# Side-chain substitutions in a nanobody against an ArsR/SmtB family transcription factor

The surface covered by the binder was largely helical, with a hydrophobic patch lying next to positively charged arginine and lysine side chains. It belonged to an ArsR/SmtB family transcription factor from Micrococcaceae, and the binder was a 115-residue nanobody. All structures and binding changes described here were computed from modelled interfaces, and none was measured.

Target sequence: MVSPIRIVQTWPQEVDMALSAFGNPARLEVLCFLHDHGPSYFGNILEGVGSSPSSLARTLKFLEQDLGVITGDVPLGERKGRAPRYSLNEDKVRKAINGLRTRLLD

Starting nanobody: QVQLQESGGGLVQPGGSLRLSCAASGSLPSDSFMGWYRQPPGKQREWVATIDDEGTAFYADSVKGRFAISRDNAKNTVYLQMNDLKPEDTAVYYCNAADDDGESWGQGTQVTVSS

Predicted structure:
Amino acid sequence: MVSPIRIVQTWPQEVDMALSAFGNPARLEVLCFLHDHGPSYFGNILEGVGSSPSSLARTLKFLEQDLGVITGDVPLGERKGRAPRYSLNEDKVRKAINGLRTRLLD
Amino acid sequence: QVQLQESGGGLVQPGGSLRLSCAASGSLPSDSFMGWYRQPPGKQREWVATIDDEGTAFYADSVKGRFAISRDNAKNTVYLQMNDLKPEDTAVYYCNAADDDGESWGQGTQVTVSS
């Protein structure tokens, strides 16, 4: 069965960020964990969410490197010997939420 | 379909080192994450380490600082350097490759740490 071709609607940047970050339960779960617990190491997040280690690693990479809605406190090139703590980027999350509010209500 | 084959297991004394290898054959997606799990005698399989497609490594607390995961993308091979081995590291070690569609597993290689 061949799926029909979808015409993808172009969204404002902040709405795209919100869809990518909040529209995926595993991603939202990580964001909520970091809100609730503050800066956390990978192992702490893994114990608090339902993802497998490889799924969590993929989620963290996407949230940090593609969206910037979380940040690690060790530069990317320096992580072979130093594990980062991940933190919520409140400013980026706020911008994504505001993008949704504007598109839907204003 | 990916086929995974581990090697490098064996018997080693406490404090010793081993290097495990896992070669992937078949169609391994370029964005696959690779990793190691282990199953100690009488216990459930537990996660050890994961390495993403760009070489960023993640470790379980029990092995952090003693084990180092690495990969050679040209050879489609992942490695686990195990140093300062302890009796509790005794397990069958399984290689894993994961993408959005699912996971593939190797047959496992035995590591025994004993006097």

Residues are numbered sequentially along each chain, without an antibody numbering scheme. At the start, binder Trp47 and Phe58 lay against the hydrophobic patch around target Phe42, and binder Phe33 touched target Ala57 and Arg58. Binder Asp53 and Glu54 formed salt bridges with target Lys61, as did binder Asp100 with target Arg58. Each step altered the binder and was compared with the parent sequence, the best design up to that point.

## CDR2 and CDR1 along the target helix

Thr50→Ile, in CDR2, was predicted to bind more tightly and was carried forward. Threonine had only grazed target Pro53 and Ala57, whereas isoleucine rested against Pro53 and Ser54, suggesting that a larger nonpolar side chain filled this space better. Binder Gly55 and Thr56 also gained hydrogen bonds to target Gly81 and Arg79, respectively, while binder Asp31 lost its backbone bond to target Arg58.

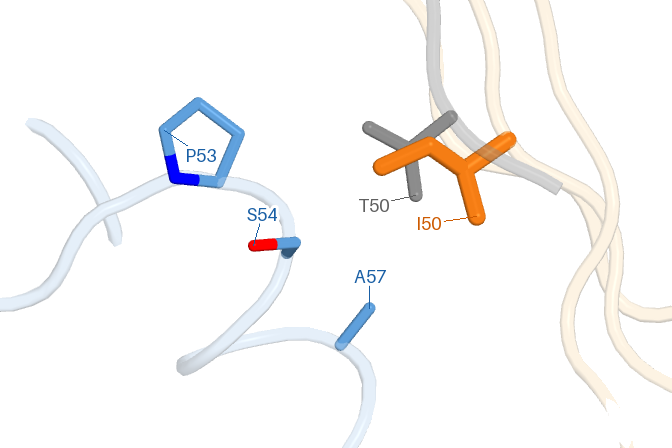
Thr50→Ile beside target Pro53, Ser54 and Ala57, with the old side chain in gray, the new one in orange and target residues in blue. The close-ups each come from a single predicted structure, whose polar contacts are dashed; the text counts only contacts that most of the models share.

Tyr59→His, also in CDR2, ranked about level with the parent sequence and was not kept. The shorter histidine lost the tyrosine's hydrogen bond to the backbone of target Gly81, and the new bonds from binder Gly55 and Thr56 disappeared too. Binder Asp31 gained a hydrogen bond and a salt bridge with target Arg58, which may have compensated.

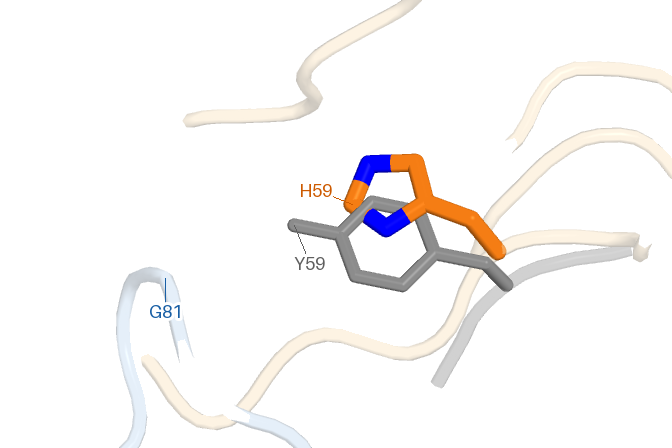
Tyr59→His with target Gly81.

With Asp52→Pro, predicted binding was far weaker. The aspartate had leaned against target Lys61, but proline made no lasting contact, and binder Gly55 and Ala57 both lost their contacts with target Gly81. Proline restricts the backbone and lacks an amide hydrogen, so it may have distorted CDR2.

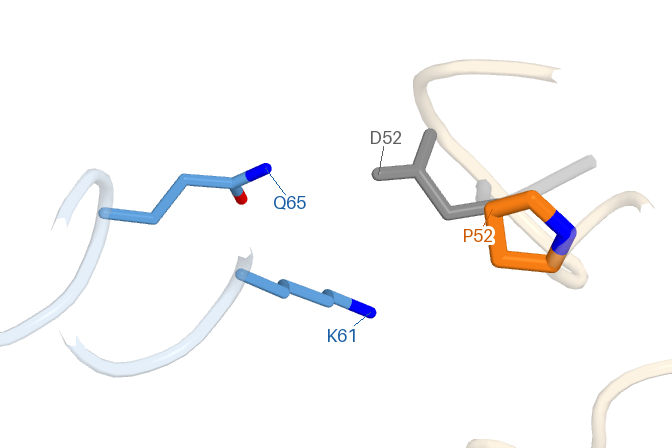
Asp52→Pro near target Lys61 and Gln65.

The CDR1 substitution Phe33→Tyr ranked lower. Both rings touched target Ala57 and Arg58, but tyrosine contacted Ser54 in place of Lys61. The binder shifted and lost CDR2 hydrogen bonds to target Arg79 and Gly81, suggesting that the added hydroxyl was hard to accommodate against the helix.

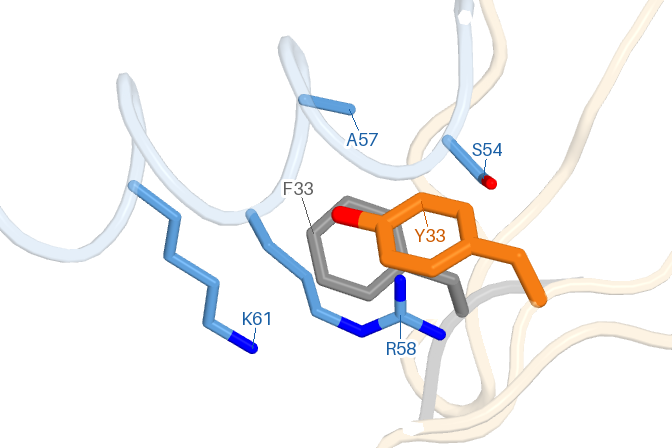
Phe33→Tyr with target Ser54, Ala57, Arg58 and Lys61.

Asp53→Leu, in CDR2, was predicted to bind more weakly. It removed a salt bridge to target Lys61, and the leucine found no stable partner. The binder moved, again giving up hydrogen bonds to target Arg79 and Gly81. Binder Glu54 formed a salt bridge with Lys61, but this apparently did not make up for the losses.

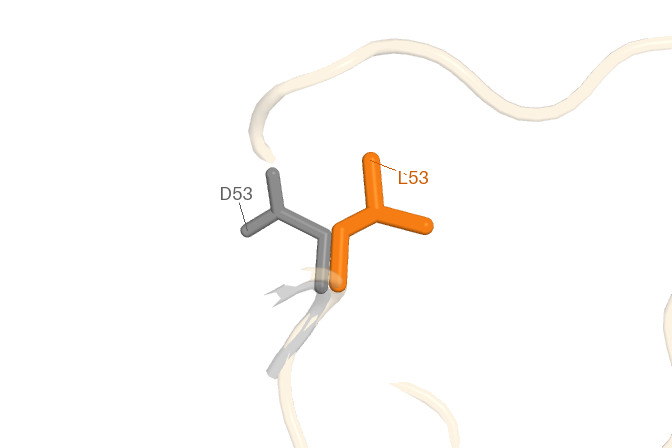
Asp53→Leu, with the old binder laid onto the new pose and no target residue close enough to be drawn.

Phe33→Pro ranked higher and became the parent sequence. Where phenylalanine had touched target Ala57, Arg58 and Lys61, proline touched only Arg58, and the CDR2 bonds to target Arg79 and Gly81 were lost. However, binder Tyr37 and Asn96 gained hydrogen bonds to target Ser54, and binder Glu103 gained one to target Ser52. The compact residue probably let the framework and CDR3 settle against these serines.

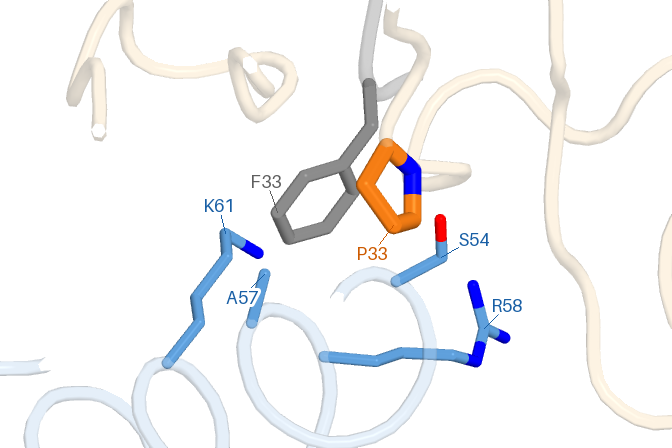
Phe33→Pro with target Ser54, Ala57, Arg58 and Lys61.

## CDR2 between the helix and the basic loop

Gly55→Asp was predicted to bind more tightly and was retained. Glycine had only brushed target Arg79 and Lys80, while the aspartate formed a backbone-to-backbone hydrogen bond with Lys80. That bond did not involve the side chain, although a negative charge plausibly suited this positively charged loop.

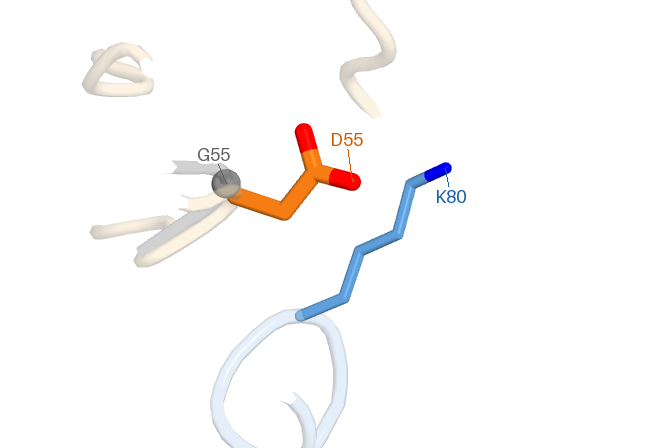
Gly55→Asp beside target Lys80.

Asp52→Leu left the ranking essentially unchanged and was not adopted. Leucine kept the contact with target Lys61 and added one with target Ala57, and binder Asp53 gained a hydrogen bond to target Gln65. In exchange, binder Asp55 and Ala57 lost their backbone bonds to target Lys80 and Arg79, with Asp55 bonding to target Gly77 instead. Charge thus seemed dispensable at position 52, and the earlier proline result more likely reflected backbone shape.

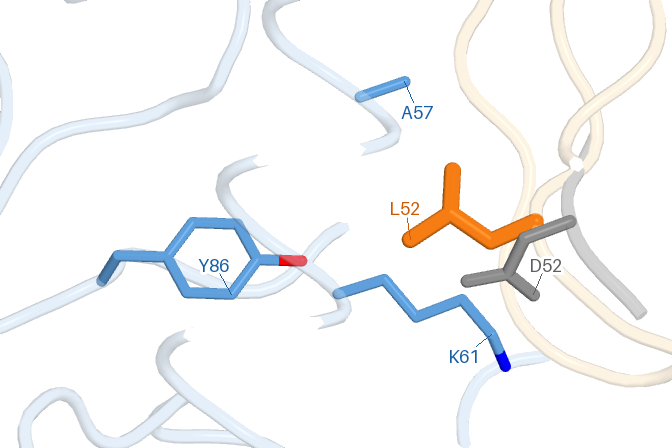
Asp52→Leu with target Ala57, Lys61 and Tyr86.

Glu54→Asp ranked far lower. The glutamate had made only slight contact with target Lys61, Gln65 and Gly77, and the shorter aspartate gained a hydrogen bond to Gln65. Elsewhere, binder Tyr37 and Ala98 lost contacts with target Ser54, and binder Asp52 lost its contact with target Lys61. These losses may have outweighed the new bond, though the contacts did not show why so small a change caused them.

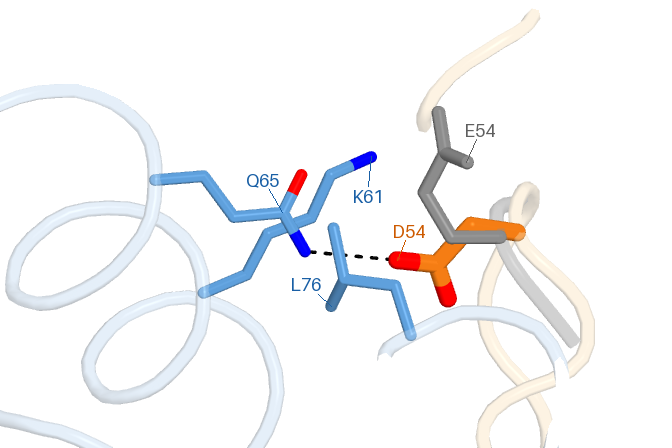
Glu54→Asp near target Lys61, Gln65 and Leu76.

## The hydrophobic patch and its neighbors

Phe58→Asn, in CDR2, was predicted to bind far more weakly. The phenyl ring had spanned target Phe42, Ala57 and Tyr86, of which asparagine reached only Phe42. Binder Tyr37 also lost its hydrogen bonds to target Ser54. New contacts from binder Ile50 and a salt bridge between binder Asp55 and target Lys80 did not compensate, probably because a small polar residue left the patch poorly covered.

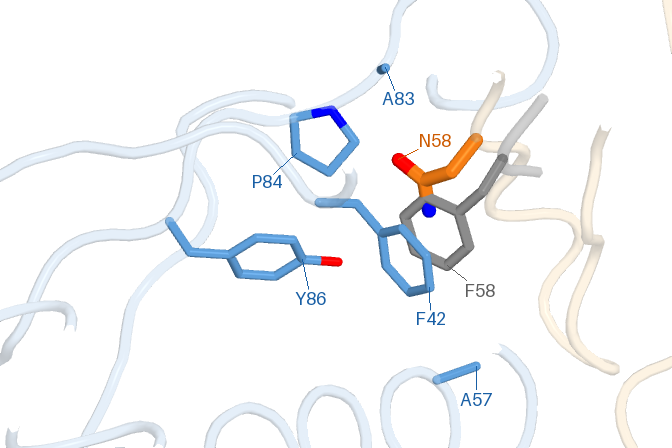
Phe58→Asn with target Phe42, Ala57 and Tyr86.

The double substitution Ile50→Thr + Ala57→Thr ranked far below the parent sequence. Binder position 50 went from close contact with target Pro53 to a marginal one. At binder position 57, a backbone-to-backbone bond with target Arg79 and contact with Lys80 gave way to hydrogen bonds from threonine to the backbone of Arg79 and Gly81. Binder Tyr37 again lost its bonds to target Ser54. The first step suggested that losing isoleucine contributed, but the two effects were not separated here.

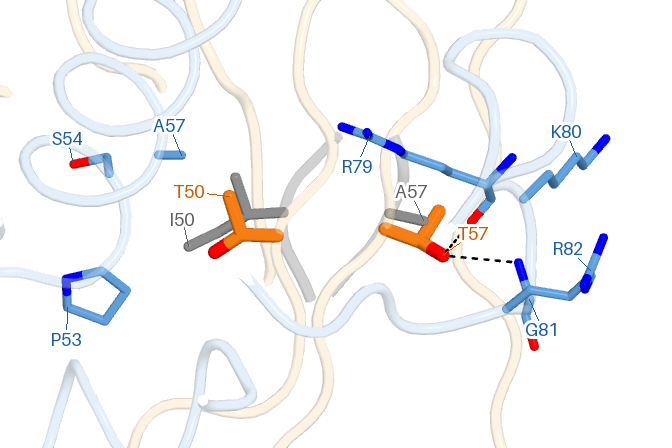
Ile50→Thr + Ala57→Thr with target Pro53, Ser54, Ala57 and the loop from Arg79 to Arg82.

## Around target Arg58 and Lys80

Asp31→Asn + Asp99→Leu, in CDR1 and CDR3, was predicted to bind more tightly, and both substitutions were carried forward. Binder Asp31 had been at the fringe of target Arg58 and Lys61. Asparagine lay against both and made two kinds of hydrogen bond with Arg58, one through each residue's backbone. Position 99 only skimmed Arg58 before and after. The visible gains were therefore at position 31, but neither substitution was tested alone.

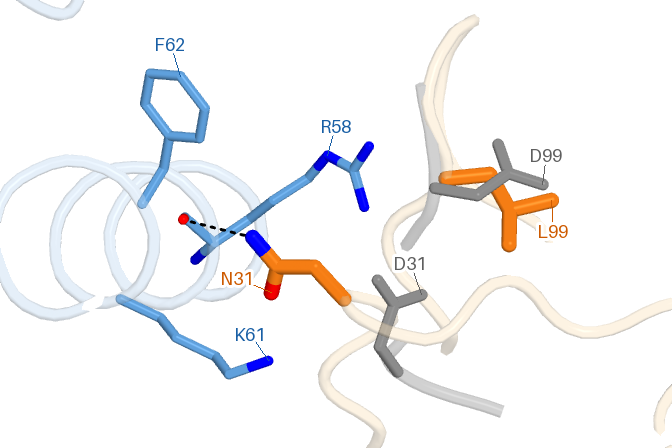
Asp31→Asn + Asp99→Leu with target Arg58, Lys61 and Phe62.

Tyr59→Gln ranked lower. Both residues made only glancing contact with target Lys80, so the contacts did not explain the difference. Histidine had been tolerated here in an earlier parent sequence, which hinted that a ring might help support CDR2.

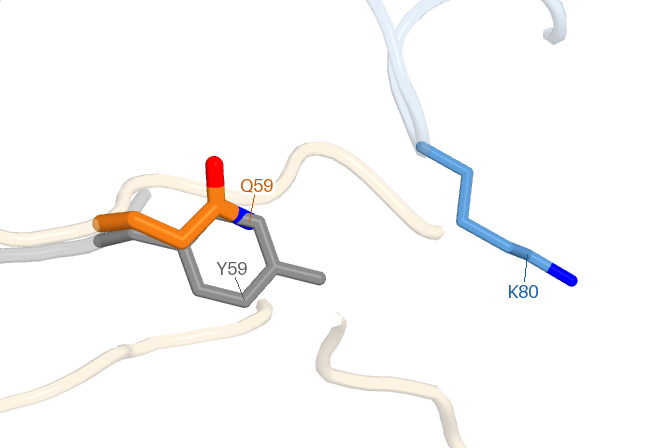
Tyr59→Gln near target Lys80.

Leu99→Met made no appreciable difference to predicted binding, and leucine stayed. Both nonpolar side chains sat at the edge of target Arg58, consistent with a peripheral position. A new contact between binder Glu54 and target Lys61 brought no evident benefit.

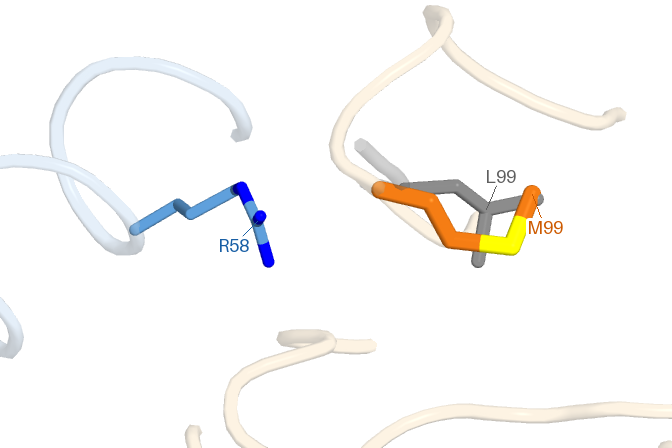
Leu99→Met near target Arg58.

## Binder position 58 against target Phe42 and Tyr86

Predicted binding was far weaker with Phe58→Leu. Like asparagine, leucine kept target Phe42 but lost Ala57 and Tyr86. Binder Asp55 also lost its backbone bond to target Lys80, and binder Thr56 its contact with target Pro84. Hydrophobicity alone appeared insufficient without the ring's reach and flat shape.

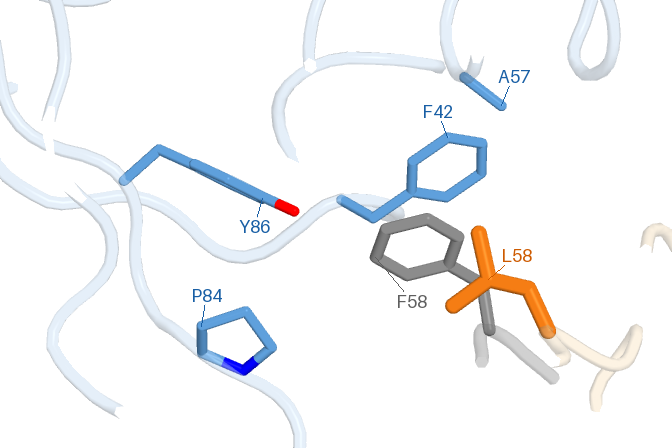
Phe58→Leu with target Phe42, Ala57, Pro84 and Tyr86.

Phe58→Tyr ranked lower, though by less than the two nonaromatic replacements. Tyrosine kept target Phe42 and Ala57, added Ala83, and hydrogen-bonded to Tyr86 where phenylalanine had made a nonpolar contact. The cost of burying a hydroxyl may have exceeded the value of that bond.

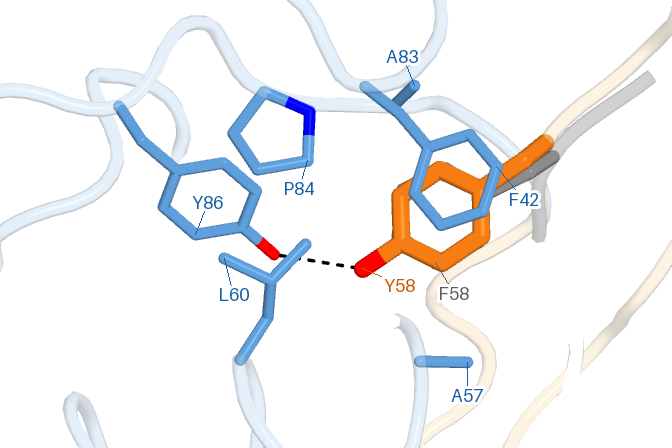
Phe58→Tyr with target Phe42, Ala57, Ala83 and Tyr86.

## What the target favors

The best design combined Asp31→Asn + Phe33→Pro + Thr50→Ile + Gly55→Asp + Asp99→Leu. It ranked far higher than the starting nanobody, and its interface was predicted with confidence.

Final nanobody: QVQLQESGGGLVQPGGSLRLSCAASGSLPSNSPMGWYRQPPGKQREWVAIIDDEDTAFYADSVKGRFAISRDNAKNTVYLQMNDLKPEDTAVYYCNAALDDGESWGQGTQVTVSS

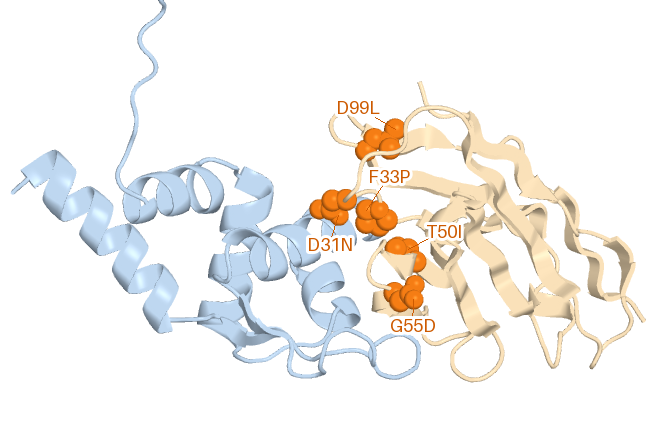
The final complex, with the target in pale blue, the binder in pale orange and side chains that differ from the start as orange spheres.

The predictions favored nonpolar cover for target Phe42, Leu46, Pro53, Ala57 and Tyr86, supplied by phenylalanine at binder position 58, isoleucine at 50 and the unvaried Trp47. They preferred compact proline to an aromatic ring at binder position 33, where it accompanied hydrogen bonds from binder Tyr37, Asn96 and Glu103 to the target's serines.

The basic residues were matched by binder Asp53 at target Lys61, binder Asp100 at target Arg58, and binder Asp55, which formed both a backbone bond and a salt bridge with target Lys80 in the final model. Acidity was not needed everywhere: leucine was tolerated at binder position 52, and Asn31 with Leu99 was favored as a pair over two aspartates.

On the binder, the predictions argued against proline at 52, leucine at 53, a shortened acid at 54, glutamine at 59, paired threonines at 50 and 57, and every tested replacement of Phe58. A new hydrogen bond was not enough to make a substitution favorable, particularly when it displaced nonpolar packing or came with lost contacts at target Ser54.